A nanobody against a pyridoxal phosphate homeostasis protein

A protein surface rich in charged and polar groups poses a problem of exchange: a binder must displace the water around them and offer something comparable in return. The site studied here, on the pyridoxal phosphate homeostasis protein of an Elusimicrobiota bacterium, mixed acidic and basic side chains with exposed backbone and small nonpolar patches, spread over helices, strands and loops. All structures were modelled, and every verdict on binding came from a predicted rating of the interface, not from measurement.

The target sequence, possibly a single domain of the protein, was: MVLERLSEIQRRIEQAAQRCDRDPSKVELMAVVKYAATEDVRTLLRSGRLRFCAESRVQDAQRRRAELGEDAGKASWRFIGHLQTNKARAAAELFDSIDSVDSLKLARALDKQLADAGAQKKVLLQVKLSSRETQSGILPEELDAFKAALRETPRLKPCGMMAILPMIEPVEAVRPFCKEFKKIFDRHFPEDSIPERFLSAGMSRDYEIAVEEGANLLRIGTALFEG

The starting nanobody was: QVQLVESGGGLVQAGGSLRLSCGASGTGFVIFYMGWYRQASGKQRELVASIRSYGSTNYADSVKGRFTISRDNAKNTVYLQMNSLKPEDTAVYYCKALALQGPTSAYYWGQGTQVTVSS

Co-folded model of the target and the binder:
């Protein structure tokens, strides 16, 4: 049952936060729905227990929105996948936040579409924590310049950072990456610098470690929908 | 817009009890979090107790065992049962909610209700 799995994950998040003297109410679980049955997503939405749902592909989000109807409005939707600039308009229309902004080309494309619509959009900056060449994200040493360039995209409202933790064994080995990400985050989004800031890290295998090291927006799919 | 209205404050003797209520009104909203904060004169606003829509609670150390937060989801109302009150509990008590109405979520605050505990 998806609600039982949700409750167990929420209990583990609470325990992880308590181990580190963190307020568990400040940690958000975001349901990654890309392979979930629509009726399981509807059950989660109707429960009122989750603030956020996430999609990775614009086309899938369009289809899901149509299937869910009015129930889709019972959570805020965030985009976490790679966003091609030619899909910037559709993404801006469908999502409350784009959590995967990793290039100025994309930022400018989004800002242009928002200007045409007279709108603004929350974003997270995707940071590359690993030296692997295939991982997307802004290099940490480029963040100062990237943020400065965003002054030219005033319709984007940066609200924090997202990173994909490396898939390494044992899972405890991700902890240094979480610590480094927290350090980068605190430098660029200091406490109280904006009303609500997000440090998005942690997925089904490693979310407890991410919570212990300061993450507050977790991207959970498999553990929620597959058991 | 979501509006939060507190009630139940007042003057009480040390050792006494009060029950605060905070009702959320408006249309078309989902509440994910409700909580009580307090601000004593000359002090910063501090968390007293909070509750998530799924029942998980958090309490400040100074009130554990004396205060109980509870929630009636059908009425969009949160309660704070305050027992064994001390003069140090004197403050304005504010309700806070995290709610989704339309496309965005935001934090909302009530106007506050005064609690005064006499020695």

Residues were numbered sequentially along each chain, without an antibody numbering scheme. In the starting model, the nanobody's CDR1 loop lay against target Ser25 and the loop containing Gly48, Leu50 and Arg51. CDR2 reached from target Gln10 and Glu14 across Asp23, Ser25 and Glu28 to Gly48 and Arg49, while CDR3 met target Arg51, Lys74 and Ala75. In each round, a script introduced mutations into the incumbent, the best design up to that point.

Round 1. The mutations p.Phe32Leu in CDR1 and p.Ser105Arg in CDR3 were disfavored by the calculation. Binder Phe32 had packed against target Gly48, Leu50 and Arg51, and binder Ser105 had both touched and hydrogen-bonded to that arginine. The variant could not be placed reliably on the target. Leucine offered less flat surface than the ring, and the new arginine may have been repelled by Arg51, but the two effects could not be separated.

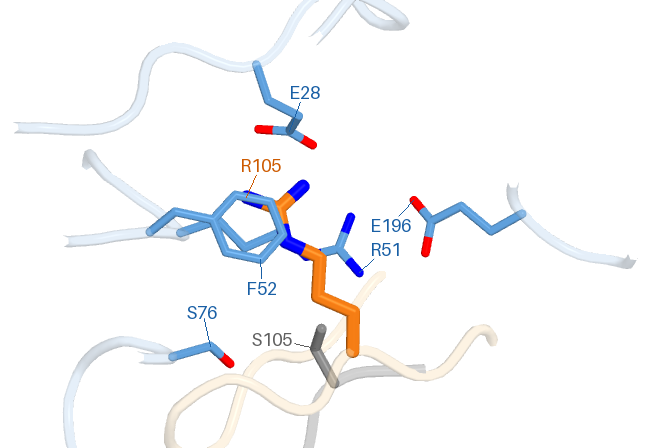
The mutation p.Ser105Arg, overlaid on the earlier design's pose near target Glu28, Arg51, Phe52, Ser76 and Glu196, with the old side chain gray, the new one orange and target residues blue. Dashes in these pictures mark polar contacts in a single prediction; the text counts only contacts that most of the models share.

Round 2. With p.Ser50Val alone, in CDR2, predicted binding was reduced. Binder Ser50 had made no persistent contact with the target, yet the valine variant had no dependable binding geometry. The contacts did not explain this result, and the starting design remained the incumbent.

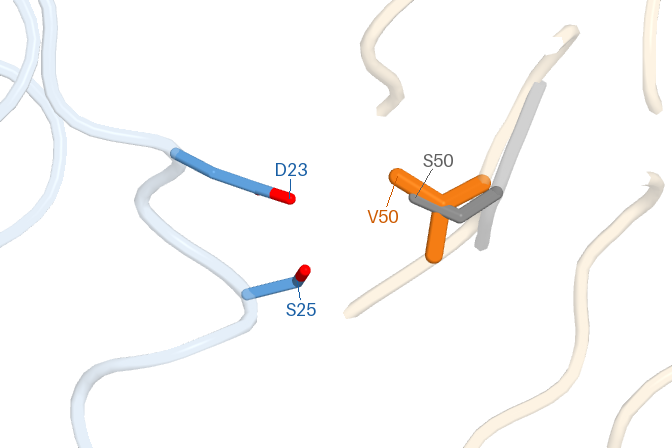
The mutation p.Ser50Val, superimposed on the earlier pose, with target Asp23 and Ser25.

Round 3. The pair p.Arg52Gln in CDR2 and p.Leu98Met in CDR3 ranked worse. Binder Arg52 had formed a salt bridge with target Glu28, lain against Ser25 and hydrogen-bonded to its backbone; binder Leu98 had packed against target Arg51. The variant's placement was uncertain. Shorter, neutral glutamine could not form a salt bridge, a plausible cause, although the more flexible methionine may also have contributed.

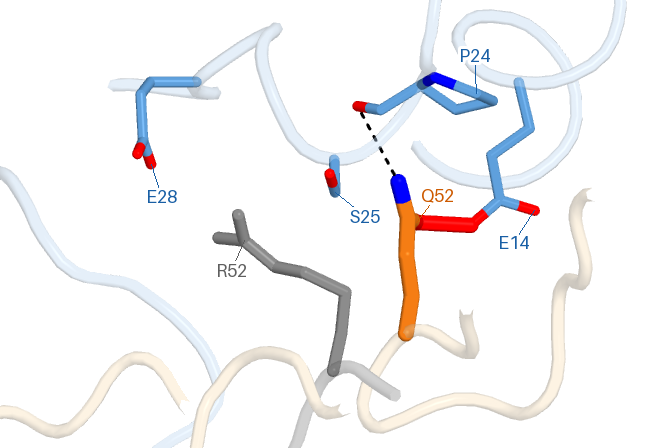
The mutation p.Arg52Gln, with target Glu14, Pro24, Ser25 and Glu28.

Round 4. Computed binding went down with p.Phe32Asp and p.Leu100Asp, and no convincing complex emerged. Binder Leu100, in CDR3, had rested on target Lys74 and Ala75, so each carboxylate replaced a nonpolar group beside a basic residue. Lysine and arginine, however, present hydrocarbon stems as well as charged tips. Covering those stems probably mattered more here than offering an opposite charge.

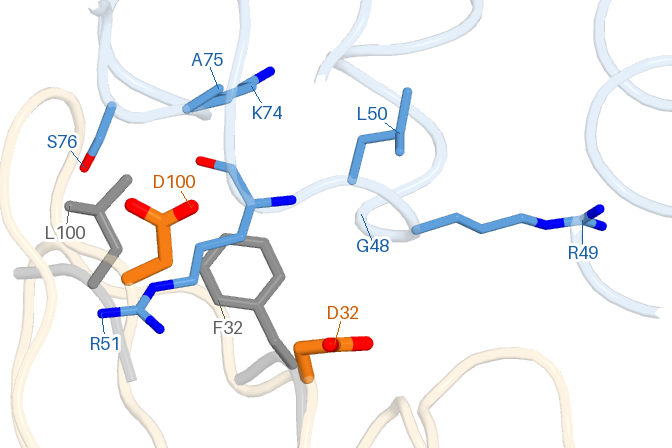
The mutations p.Phe32Asp and p.Leu100Asp, laid onto the earlier pose, with target Gly48 to Arg51 and Lys74 to Ser76.

Round 5. The calculation disfavored p.Leu98Glu with p.Pro103Lys, both in CDR3. Binder Leu98 had leaned on target Arg51, whereas Pro103 had only grazed target Ser76 and Asp96. Each new charge had a potential partner, but the variant found no well-defined orientation. The loss of leucine packing, or of the restraint that proline imposed on the loop, could have been responsible.

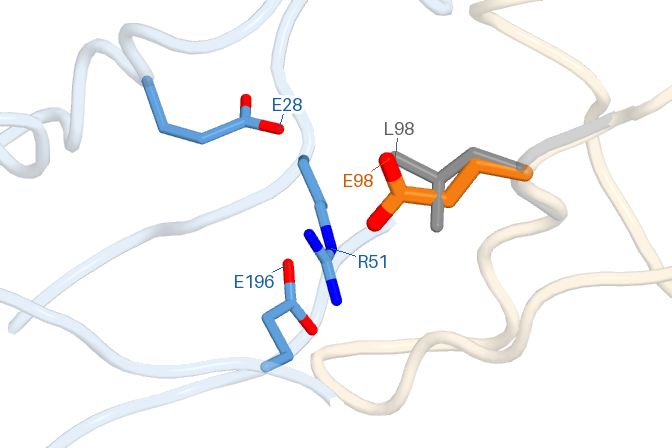
The mutation p.Leu98Glu, overlaid on the earlier pose, with target Glu28, Arg51 and Glu196.

Round 6. A variant carrying p.Tyr54Leu in CDR2 and p.Ser105Gln in CDR3 ranked worse. The ring of binder Tyr54 had lain against target Gln10 and Arg49, whose planar end groups suit an aromatic partner. Leucine lacked such a face, and glutamine may have been too long to reproduce the serine's hydrogen bond to target Arg51. With no trustworthy model of the complex, both explanations remained inferences.

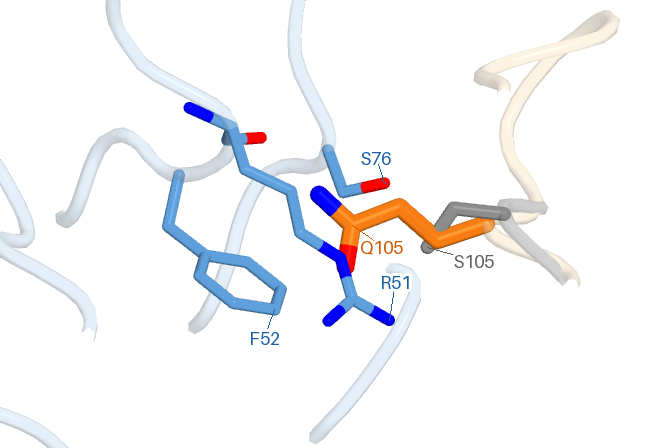
The mutation p.Ser105Gln, superimposed on the earlier pose, with target Arg51, Phe52 and Ser76.

Round 7. With p.Asn58His in CDR2, predicted binding was improved. Binder Asn58 had hydrogen-bonded to target Asp23; histidine instead packed against both Asp23 and Pro24. Elsewhere, binder Thr104 came to rest on target Asp96, and binder Tyr107 gained a hydrogen bond to target Glu196. A ring beside the proline apparently served better than the original polar contact, though the distant gains may have helped. This variant became the incumbent.

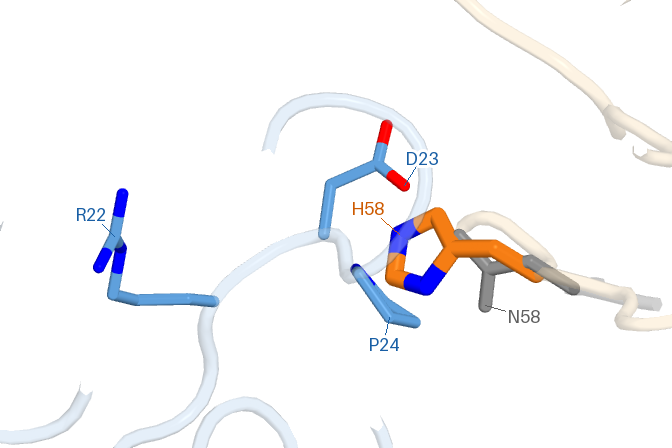
The mutation p.Asn58His, with target Arg22, Asp23 and Pro24.

Round 8. Computed binding went up with p.Val30Ile in CDR1 and p.His58Phe in CDR2. Both positions kept their partners: binder residue 30 packed on target Lys74, and residue 58 on target Asp23 and Pro24. The hydrogen bond from binder Tyr107 to target Glu196 disappeared, which suggested that it was dispensable. Slightly larger, more hydrophobic side chains may have covered the same patches more fully. Neither mutation could be credited alone, and both were carried forward.

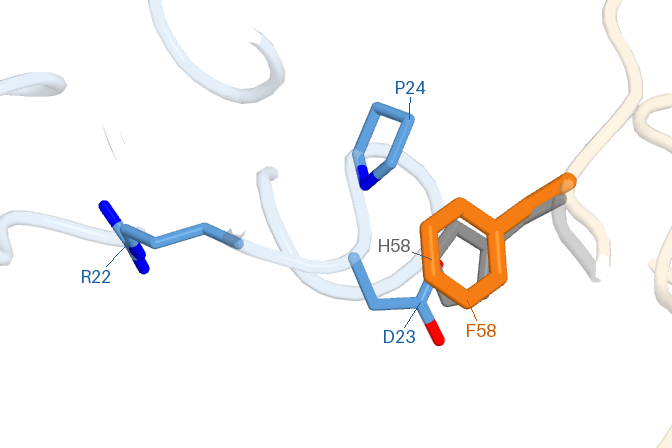
The mutation p.His58Phe, with target Arg22, Asp23 and Pro24.

Round 9. The single mutation p.Leu100Ser ranked far worse than the incumbent. Binder Leu100 had covered target Lys74 and Ala75, and with serine in its place the nanobody could no longer be positioned with confidence. This round isolated a position that round 4 had changed only in combination. Both replacements were smaller and polar, consistent with a need for nonpolar bulk there.

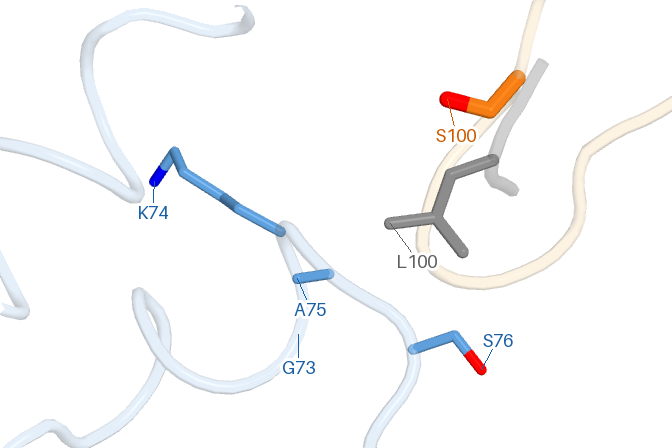
The mutation p.Leu100Ser, with target Gly73, Lys74, Ala75 and Ser76.

Round 10. Predicted binding was reduced by p.Phe32Tyr together with p.Phe58Tyr. Both binder rings retained their packing partners, and Tyr32 even added a hydrogen bond to the backbone of target Lys74. The contacts therefore gave no clear reason for the decline. Removing water from one or both hydroxyl groups may have cost more than the new bond returned.

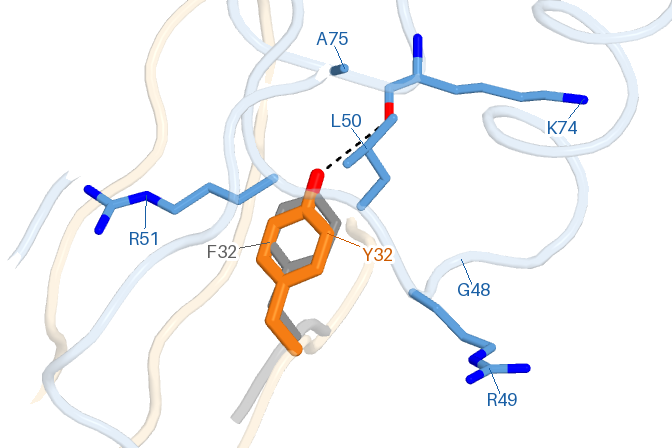
The mutation p.Phe32Tyr, with target Gly48 to Arg51, Lys74 and Ala75.

Round 11. The combination of p.Phe32Leu and p.Ala106Asp was strongly disfavored by the calculation. Binder Phe32 had covered target Gly48, Leu50 and Arg51, while Ala106, in CDR3, had lacked a stable partner. The variant yielded no credible arrangement. Its resemblance to round 1 pointed toward the loss of the ring, although an effect of aspartate on CDR3 could not be excluded.

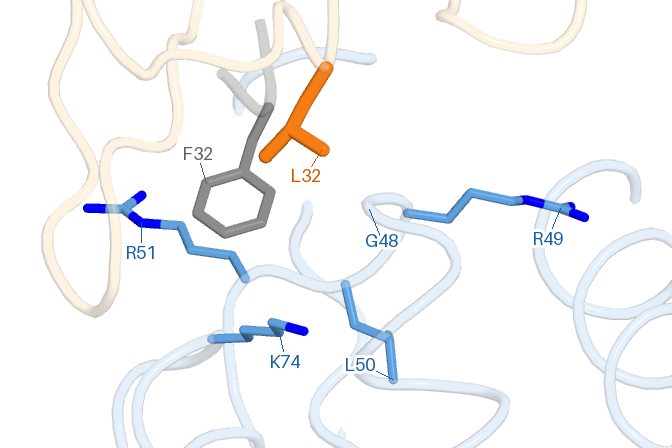
The mutation p.Phe32Leu, with target Gly48 to Arg51 and Lys74.

Round 12. Computed binding went down sharply with p.Tyr33Ile in CDR1 and p.Phe58Leu in CDR2. Binder Tyr33 had packed against target Ser25, and Phe58 against the nearby Asp23 and Pro24. The modelled complex became unreliable. Leucine may have fitted the proline less well than a ring did, or isoleucine, which branches close to the backbone, may have sat poorly at position 33.

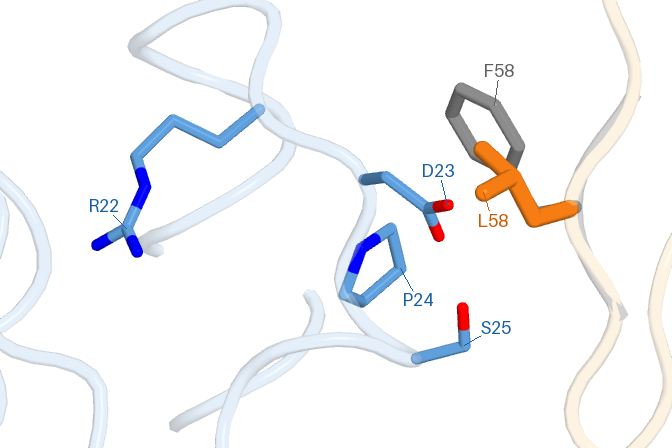
The mutation p.Phe58Leu, laid onto the earlier pose, with target Arg22, Asp23, Pro24 and Ser25.

Round 13. The pair p.Tyr33Leu and p.Tyr54Trp ranked far better. Binder Leu33 preserved the packing against target Ser25, and Trp54 that against target Gln10 and Arg49. The broader indole plausibly covered the amide and guanidinium groups more completely, though leucine's share of the gain was unknown. Position 33 evidently did not require a ring, so aromaticity lost there was an unlikely explanation for round 12. Both mutations entered the incumbent.

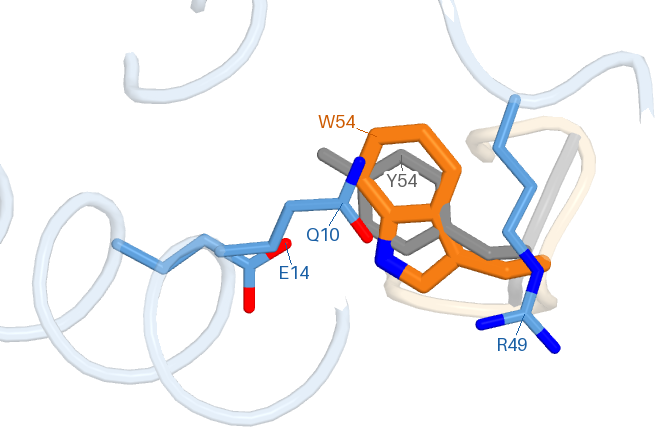
The mutation p.Tyr54Trp, with target Gln10, Glu14 and Arg49.

Round 14. With p.Ile30Ala and p.Arg52Asn, predicted binding was greatly reduced. In the incumbent, binder Ile30 had packed on target Lys74, while Arg52 had paired with target Glu28, touched Ser25 and hydrogen-bonded to the backbone of Pro24 and Val27. The variant's position on the target was left in doubt. Both side chains had been shortened, and the loss of the arginine's reach and charge, as in round 3, was a likely contributor.

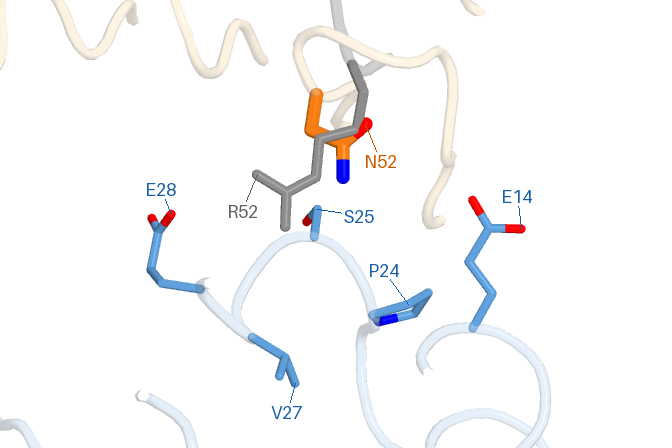
The mutation p.Arg52Asn, with target Glu14, Pro24, Ser25, Val27 and Glu28.

The best design overall came from round 13 and carried p.Val30Ile, p.Tyr33Leu, p.Tyr54Trp and p.Asn58Phe relative to the start. It ranked far better than the starting nanobody, and its interface was predicted with confidence.

Its sequence was: QVQLVESGGGLVQAGGSLRLSCGASGTGFIIFLMGWYRQASGKQRELVASIRSWGSTFYADSVKGRFTISRDNAKNTVYLQMNSLKPEDTAVYYCKALALQGPTSAYYWGQGTQVTVSS

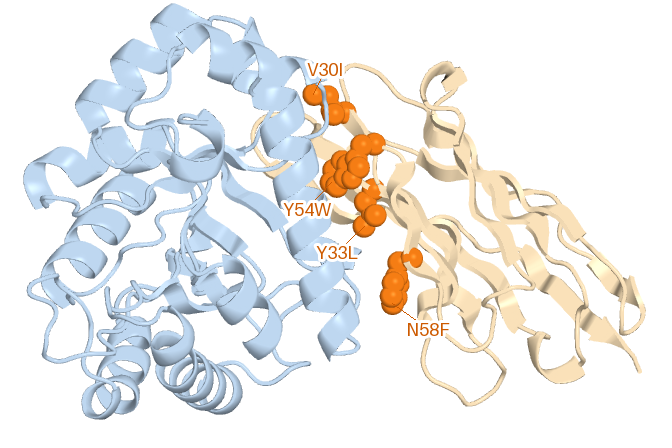
The whole final complex, with the target pale blue, the binder pale orange and the side chains that differed from the start as orange spheres.

Taken together, the predictions favored nonpolar coverage of this polar site, combined with well-placed hydrogen bonds and a salt bridge. The best design set aromatic faces at binder positions 32, 54 and 58: phenylalanine over target Gly48, Leu50 and Arg51, tryptophan against Gln10 and Arg49, and phenylalanine against Asp23 and Pro24. Aliphatic side chains covered the rest, with binder Ile30 on target Lys74, Leu33 on Ser25, Leu98 on Arg51 and Leu100 on Lys74 and Ala75. Of these, Leu100 had the most direct support.

The polar anchors of the favored design were binder Arg52, reaching target Glu28 and the nearby backbone, and small hydroxyl-bearing residues. Binder Ser53 bonded to the backbone of target Gly48, Ser56 to Glu14, Thr104 to Asp96 and Ser105 to Arg51, while backbone hydrogen bonds linked binder Pro103 and Ser105 to target Ser76.

The predictions disfavored serine at binder position 100 and valine at position 50. On the weaker evidence of paired mutations, they also argued against replacing Arg52 with a shorter neutral residue, enlarging Ser105, exchanging the rings at 32, 54 or 58 for leucine, hydroxylating both phenylalanines, or trading nonpolar packing for carboxylates beside the target's basic side chains.